# A nanobody against a Sneathiella ribbon-helix-helix protein

The starting design is a nanobody that rests its CDR2 and CDR3 loops on the helices of its target, a ribbon-helix-helix domain-containing protein from Sneathiella. All structures here are computed, and every statement about binding is a prediction drawn from a modelled interface rather than a measurement.

Target sequence: MTQLSQTLVNRNISVIDPVSGQTHRTSIRLEEIEWAALRDICARENMSINEFCCKADRDERRREHSRTSRIRSAILDHYLNQNRKLDS

Starting nanobody: EVQLLESGGGEVQPGGSLRLSCAASGFTFSNYVMSWYRQAPGKQREWVSYILLGGAKVYAESVKGRFTISRDNAKNTLYLQMSSLRAEDTAVYYCAKANILDILSRNNLSDFVWGQGTLVTVKP

Structure prediction before any mutation:
Amino acid sequence: MTQLSQTLVNRNISVIDPVSGQTHRTSIRLEEIEWAALRDICARENMSINEFCCKADRDERRREHSRTSRIRSAILDHYLNQNRKLDS
Amino acid sequence: EVQLLESGGGEVQPGGSLRLSCAASGFTFSNYVMSWYRQAPGKQREWVSYILLGGAKVYAESVKGRFTISRDNAKNTLYLQMSSLRAEDTAVYYCAKANILDILSRNNLSDFVWGQGTLVTVKP
């Protein structure tokens, strides 16, 4: 079965180290559709990708998860919350 | 009820171009991811492209650089501009109202709504 694009794309983002408070660059690898979703959210919420990723990275509910996992979860949370608004 | 009606299909020579349209009604078009899929004879339906609410676009590797998805929210219309067409592009092309959560979590596409399709034939 031919499926959705699975191309992984590396991009550098800036995040804040929660211990030191310092900004540093890191590389995040997400699927192309996940990057597109990130861009879509940021455009509609008038925020940068770095801001979104920093917020996701500071998610205390998922502190034992990887940075990539926290970012993916934040993307899903956004659309889950959006669906509730559209359905109500 | 949700309705999607594709048009613009036809026969073309290899290297030719076509523009497909999909007229949508029965929902708030601008609130949904829209998509193109295609199904060649004897094959499973395959994804071609998505366009998200904010205009971000994603393409299958086989069509990158040749196809362009676009939308006109004022006209409730989705488009697919196809160029450099090849024989393997021969298929029925379907417009779909997509569910982004299904896409991101790779769940069942049961919440998609599909049009009836428009046939594109690229002569050998």

Residues are numbered sequentially along each chain, not by an antibody scheme. In CDR2, Leu52 lies against target Ala36, Ala37 and Asp40. In CDR3, Ile100, Leu101 and Leu104 gather around target Tyr79, while Arg106 forms a salt bridge with target Glu31. The framework meets the target's N-terminal tail and Glu32.

Each trial alters the best design so far, and its replacements carry forward only if the result ranks higher. Residues belong to the nanobody unless marked as the target's.

## The loops against the target's helices

What follows from Leu53 to His in CDR2, together with Leu101 to Gln in CDR3? The design ranks lower. Position 53 moves from target Arg44 to target Tyr79. Gln101 keeps target Leu80 and hydrogen bonds to target Asn83, but gives up leucine's contact with target Tyr79. A polar bond may be poor payment for hydrophobic packing, though either replacement could be responsible.

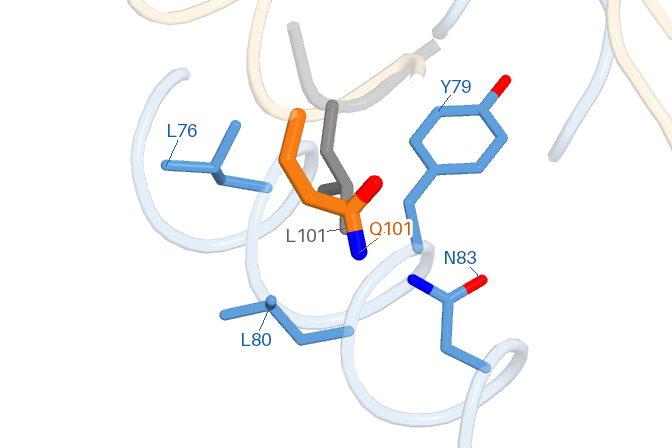
Leu101 to Gln, with the old side chain gray, the new one orange, and target Leu76, Tyr79, Leu80 and Asn83 blue. Here and below, any dashes link polar atoms that lie close in one sampled model; the text follows the consensus of the predictions, so the two can differ.

How do Leu52 to Val and Tyr59 to Ser, both in CDR2, fare? Predicted affinity falls. The shorter valine no longer reaches target Ala37, and neighbouring Leu53 leaves target Arg44. Tyr59 only grazes the target, as does the serine, so poorer filling at 52 is a plausible but unisolated cause.

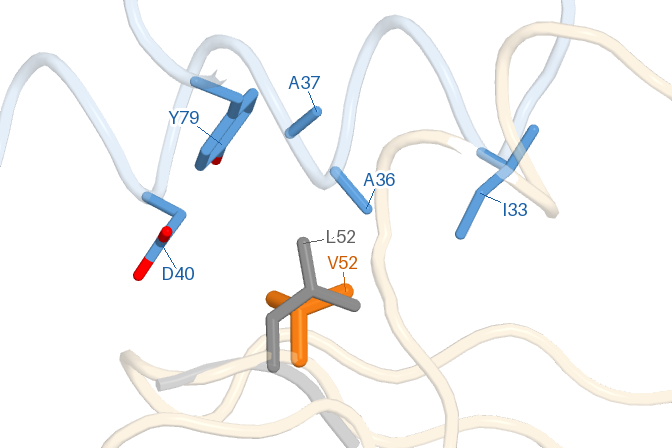
Leu52 to Val beside target Ala36, Ala37 and Asp40.

What about Arg106 to Lys with Asn107 to Arg in CDR3? The ranking hardly moves. Lysine preserves the salt bridge to target Glu31, and neither residue at 107 finds a lasting partner. Elsewhere, a new backbone hydrogen bond to target Asp40 accompanies lost packing on target Leu4 and Arg44.

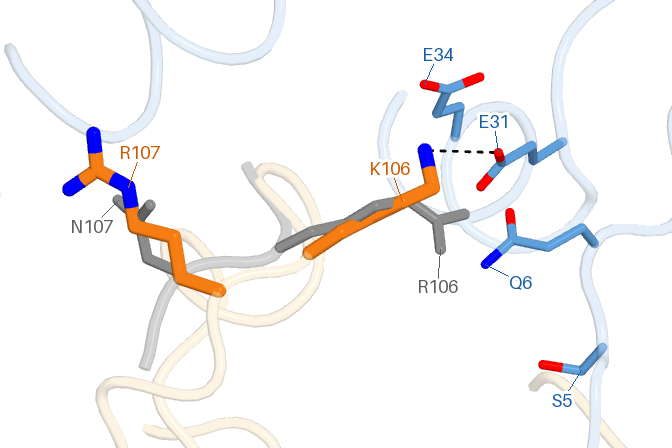
Arg106 to Lys and Asn107 to Arg near target Glu31 and Glu34.

How does CDR3 respond to Ile100 to Phe and Ile103 to Trp? The design ranks far lower. The isoleucines rest on target Tyr79 and Ile33 respectively, whereas the aromatic variant cannot be placed reliably on the target. Crowding is possible, but there are no dependable new contacts to confirm it.

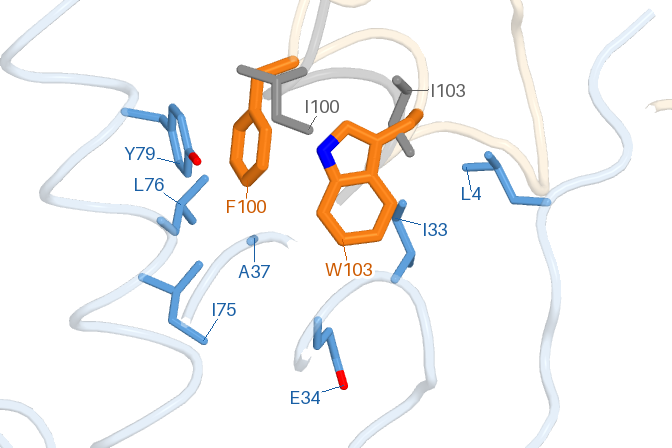
Ile100 to Phe and Ile103 to Trp, with target Leu4, Ile33 and Tyr79.

Does Val58 to Leu in CDR2 make a difference? It is predicted to be tolerated, with no clear gain. Leucine retains target Glu32 and Ile33 and adds target Ala36, while the backbone of Gly55 and Ala56 bonds to target Asp40. Extra contacts alone need not improve a design.

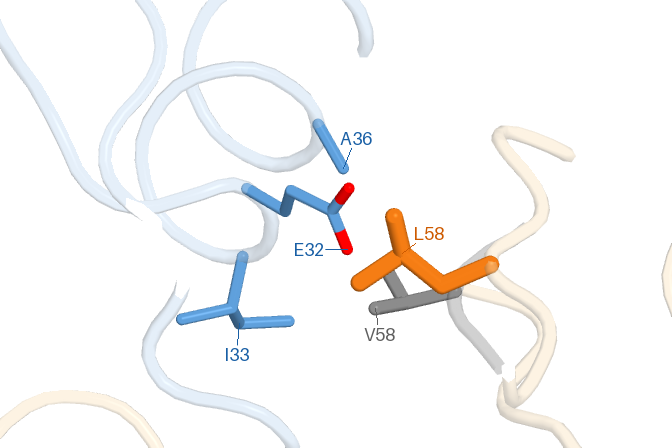
Val58 to Leu beside target Glu32, Ile33 and Ala36.

## CDR3, the target's tail and its acidic patch

What comes of Leu109 to Thr with Asp111 to Arg? The design ranks higher, and both replacements carry forward. Unlike the leucine, Thr109 brushes target Met1 and Thr2, while position 111 has no stable contact before or after. Over in CDR2, Gly55 and Ala56 gain backbone hydrogen bonds to target Asp40, and Leu53 leaves target Arg44. Those bonds also appear in the preceding trial without benefit, so the contacts do not readily explain the gain.

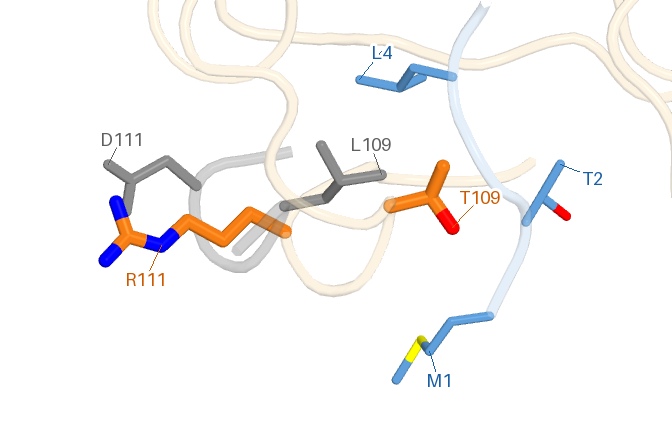
Leu109 to Thr and Asp111 to Arg, with target Met1, Thr2 and Leu4.

What is the effect of Asn99 to Gln? Predicted affinity stays about level. A faint contact with target Asn83 disappears and Leu104 picks up target Ile33, suggesting that position 99 contributes little directly.

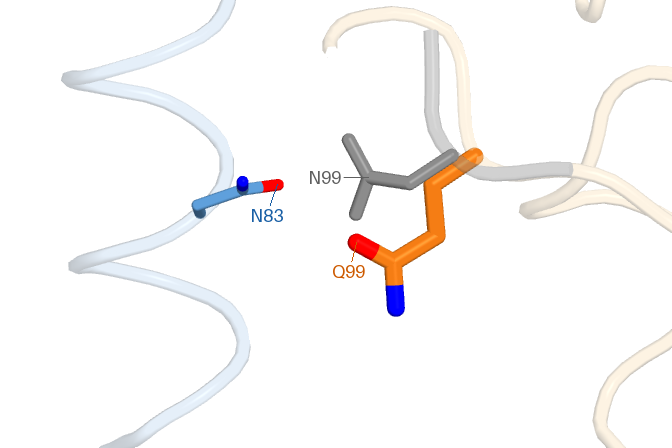
Asn99 to Gln near target Asn83.

How does Ile103 to Leu compare? It ranks about the same. The equally hydrophobic leucine keeps target Ile33 and adds target Leu4, while Leu104 trades target Ala37 for target Ile75. The packing seems to rearrange without improving.

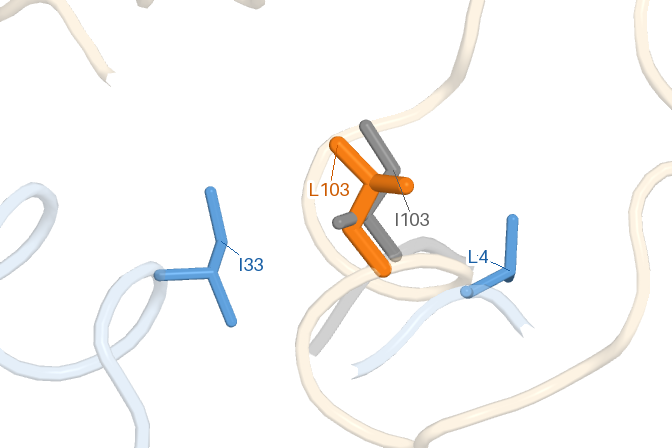
Ile103 to Leu beside target Leu4 and Ile33.

What happens when Asn99 to Thr accompanies Arg106 to Asn? The modelled interaction gets weaker. Arg106 forms salt bridges with target Glu31 and Glu34, but neither new residue holds a target contact, and Ala56 lets go of target Asp40. Losing the positive charge at this acidic patch is the likelier cause, although the trial does not separate the two.

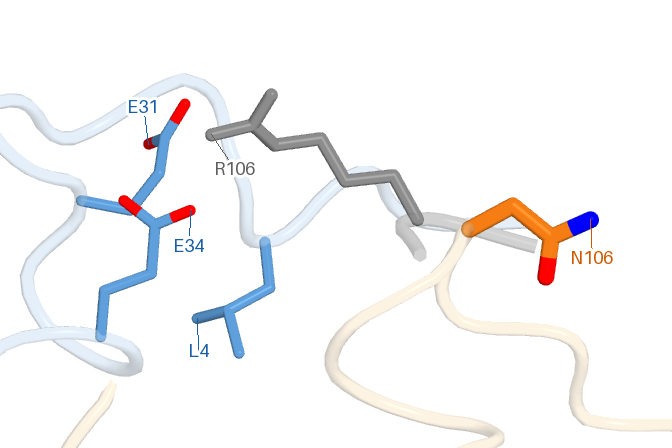
Arg106 to Asn near target Leu4, Glu31 and Glu34.

And Arg106 to Lys on its own? The ranking is essentially unchanged. Lysine loses the bridge to target Glu34 but keeps the one to target Glu31, and avoids arginine's close approach to the like-charged target Arg72. Either positive side chain appears to serve.

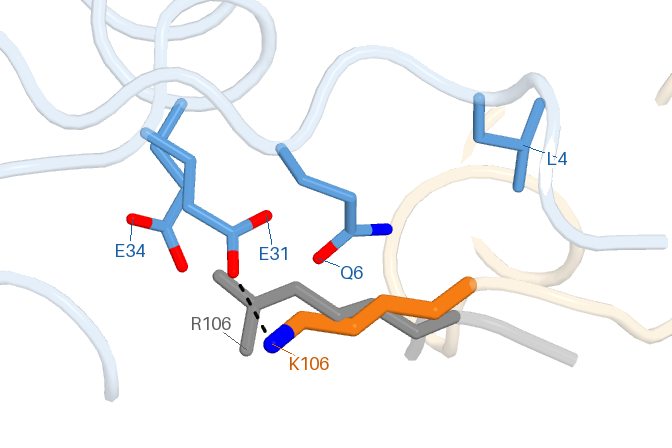
Arg106 to Lys with target Leu4, Gln6, Glu31 and Glu34.

## Around target Asp40, the glutamates and the tail

What does Leu53 to Met do in CDR2? Predicted affinity rises, and methionine is retained. Leucine by now only skims target Asp40 and Gln82, whereas Met53 lies against target Tyr79 and bonds through its backbone to target Asp40. Its flexible, unbranched chain may reach the aromatic ring while letting the loop settle around the carboxylate.

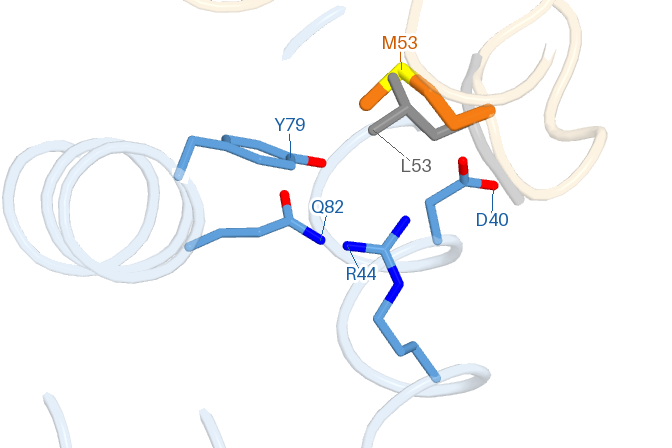
Leu53 to Met among target Asp40, Arg44, Tyr79 and Gln82.

With Met53 in place, how does Arg106 to Lys fare? It is predicted to be tolerated, without advantage. Here arginine bridges to target Glu31, and lysine to both target Glu31 and Glu34. Charge seems to matter more than the exact pairing.

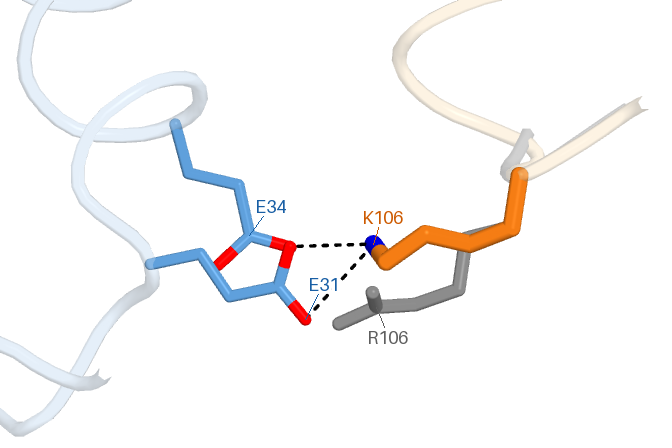
Arg106 to Lys beside target Glu31 and Glu34.

What results from Gly54 to Met in CDR2 plus Asn107 to Arg in CDR3? The modelled interaction gets stronger, and both join the best design so far. Met54 keeps glycine's backbone bond and adds a side chain that lies along target Asp40, Ala43 and Arg44. Where Asn107 merely grazes target Leu4, Arg107 pairs with target Glu31 and Glu34, as Arg106 gives up its own bridge. The packing, the charge pairing or both could account for the gain.

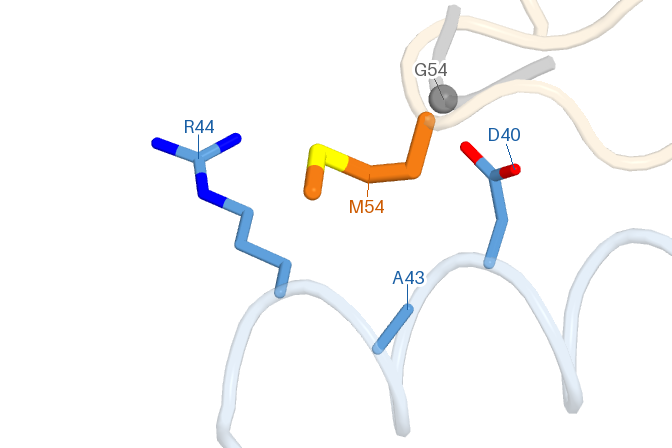
Gly54 to Met beside target Asp40, Ala43 and Arg44.

Does Thr109 to Asn in CDR3 shift the ranking? Not appreciably. Threonine touches target Thr2 and hydrogen bonds to its backbone. Asparagine bonds there through its own backbone and leans on target Leu4, so the tail seems to accept either small polar residue.

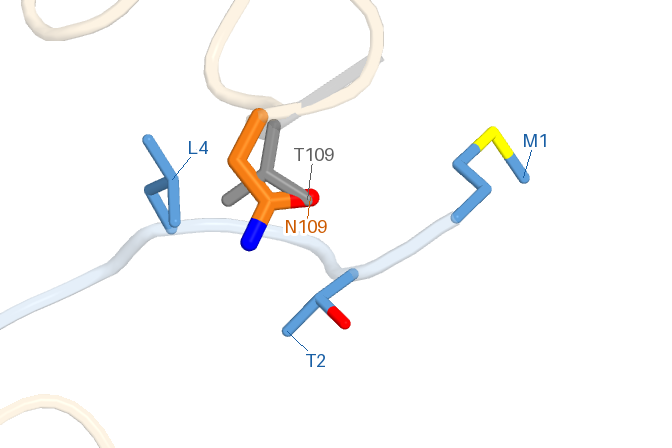
Thr109 to Asn near target Met1, Thr2 and Leu4.

## The hydrophobic surface and its borders

How do Tyr50 to Leu in CDR2 and Leu101 to Lys in CDR3 perform? The pair is predicted to be damaging. Leu50 sits more firmly on target Ile33 than tyrosine does, but Lys101 loses target Tyr79 and keeps only target Leu80. Leu104 also slips from target Ile33 and Glu34. A charged side chain probably suits the hydrophobic site at 101 poorly, though position 50 may contribute.

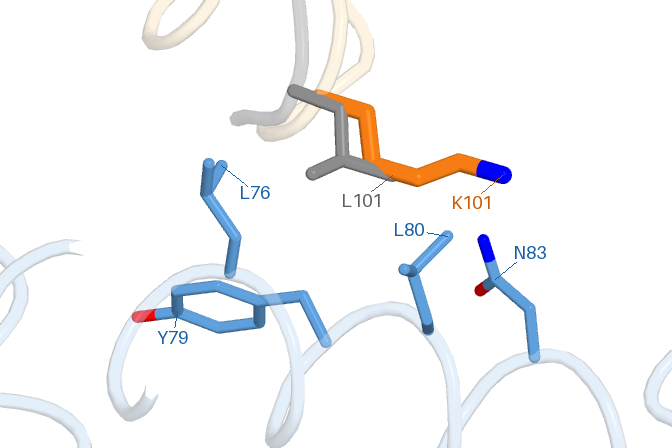
Leu101 to Lys among target Leu76, Tyr79, Leu80 and Asn83.

Where do Ile100 to Thr and Asp102 to Glu, both in CDR3, leave the design? It ranks lower. Thr100 still meets target Tyr79, and position 102 loses only a glancing touch on target Leu4. The contacts explain little, although threonine offers the ring less nonpolar surface.

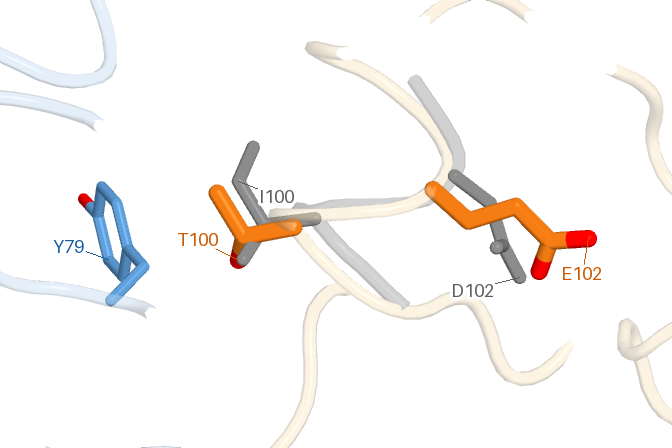
Ile100 to Thr and Asp102 to Glu, with target Tyr79.

What of Met54 to His in CDR2 with Ile103 to Tyr in CDR3? Predicted affinity holds roughly steady. His54 loses target Ala43 but stays on target Asp40 and Arg44, adding a hydrogen bond to the aspartate. Tyr103 covers target Leu4 and Ile33 as isoleucine does, so a ring can fit here. Leu101 loses target Tyr79 too, showing that this contact alone does not decide the ranking.

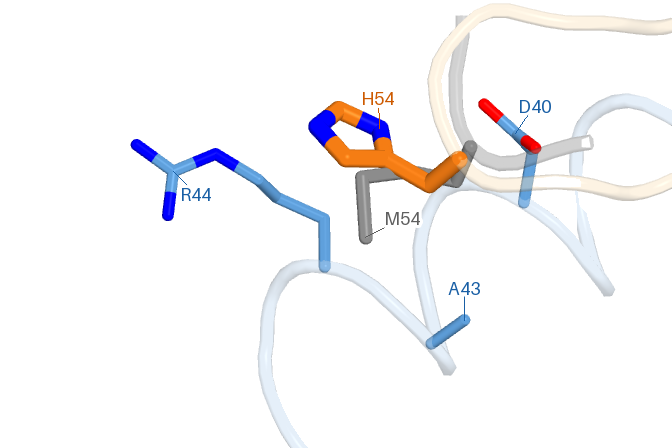
Met54 to His beside target Asp40, Ala43 and Arg44.

What follows from Leu101 to Asp and Arg107 to Ser in CDR3? The modelled interaction weakens. Asp101 exchanges packing on target Tyr79 and Leu80 for a hydrogen bond to target Asn83, and Ser107 forfeits the salt bridges to target Glu31 and Glu34. Either loss could be responsible.

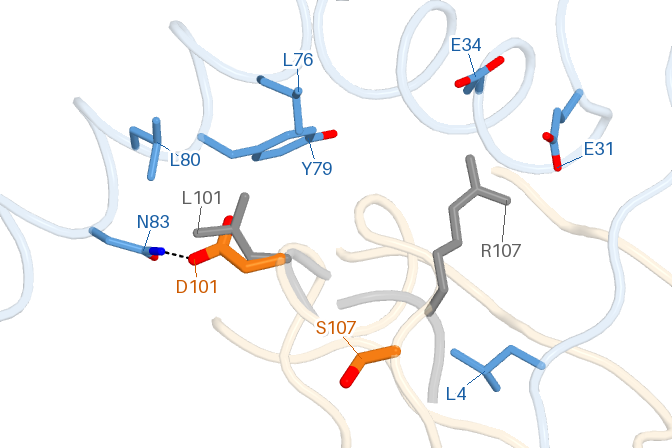
Leu101 to Asp and Arg107 to Ser, with target Glu31, Glu34, Tyr79, Leu80 and Asn83.

How does the design take Leu52 to Ile in CDR2 with Leu101 to Ile in CDR3? Predicted affinity falls. Ile101 keeps leucine's contacts and adds target Leu76. Ile52, however, misses target Ala37, and residues 53, 55 and 56 lose their backbone bonds to target Asp40. Valine misses the same alanine, suggesting that branching next to the backbone fits badly at 52, though neither replacement is tested alone.

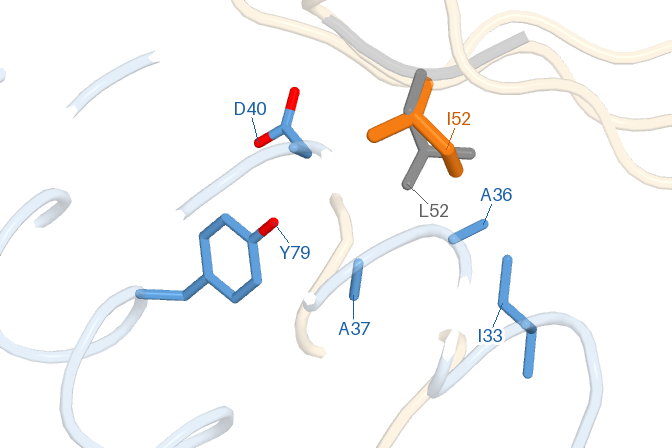
Leu52 to Ile beside target Ala36, Ala37 and Asp40.

## The whole interface

The best design overall ranks far higher than the start and has a confidently predicted interface. It carries Leu53 to Met, Gly54 to Met, Asn107 to Arg, Leu109 to Thr and Asp111 to Arg.

Final nanobody: EVQLLESGGGEVQPGGSLRLSCAASGFTFSNYVMSWYRQAPGKQREWVSYILMMGAKVYAESVKGRFTISRDNAKNTLYLQMSSLRAEDTAVYYCAKANILDILSRRNTSRFVWGQGTLVTVKP

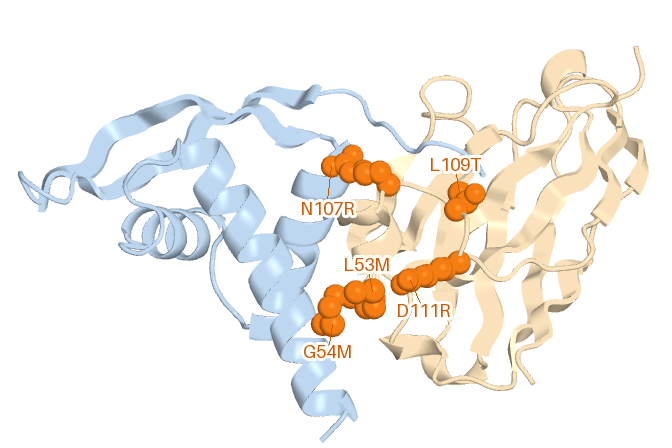
The final complex, with the target pale blue, the nanobody pale orange and the side chains that differ from the start as orange spheres.

The predictions favor a CDR2 whose backbone, from 53 to 56, hydrogen bonds to target Asp40. Around it they favor leucine at 52 to reach target Ala37, methionine at 53 against target Tyr79, and methionine or possibly histidine at 54 along target Arg44.

In CDR3, they favor hydrophobic Ile100, Leu101 and the unvaried Leu104 around target Tyr79, with a positive side chain at 106 or 107 facing target Glu31 and Glu34. Positions 58 and 103 allow some variety in hydrophobic shape, and 109 accepts threonine or asparagine by the target's tail.

The things to avoid are all inferred from paired replacements: valine or isoleucine at 52, polar or charged residues at 100 and 101, large aromatics at 100 and 103 together, and removal of the positive side chain that pairs with the target's glutamates.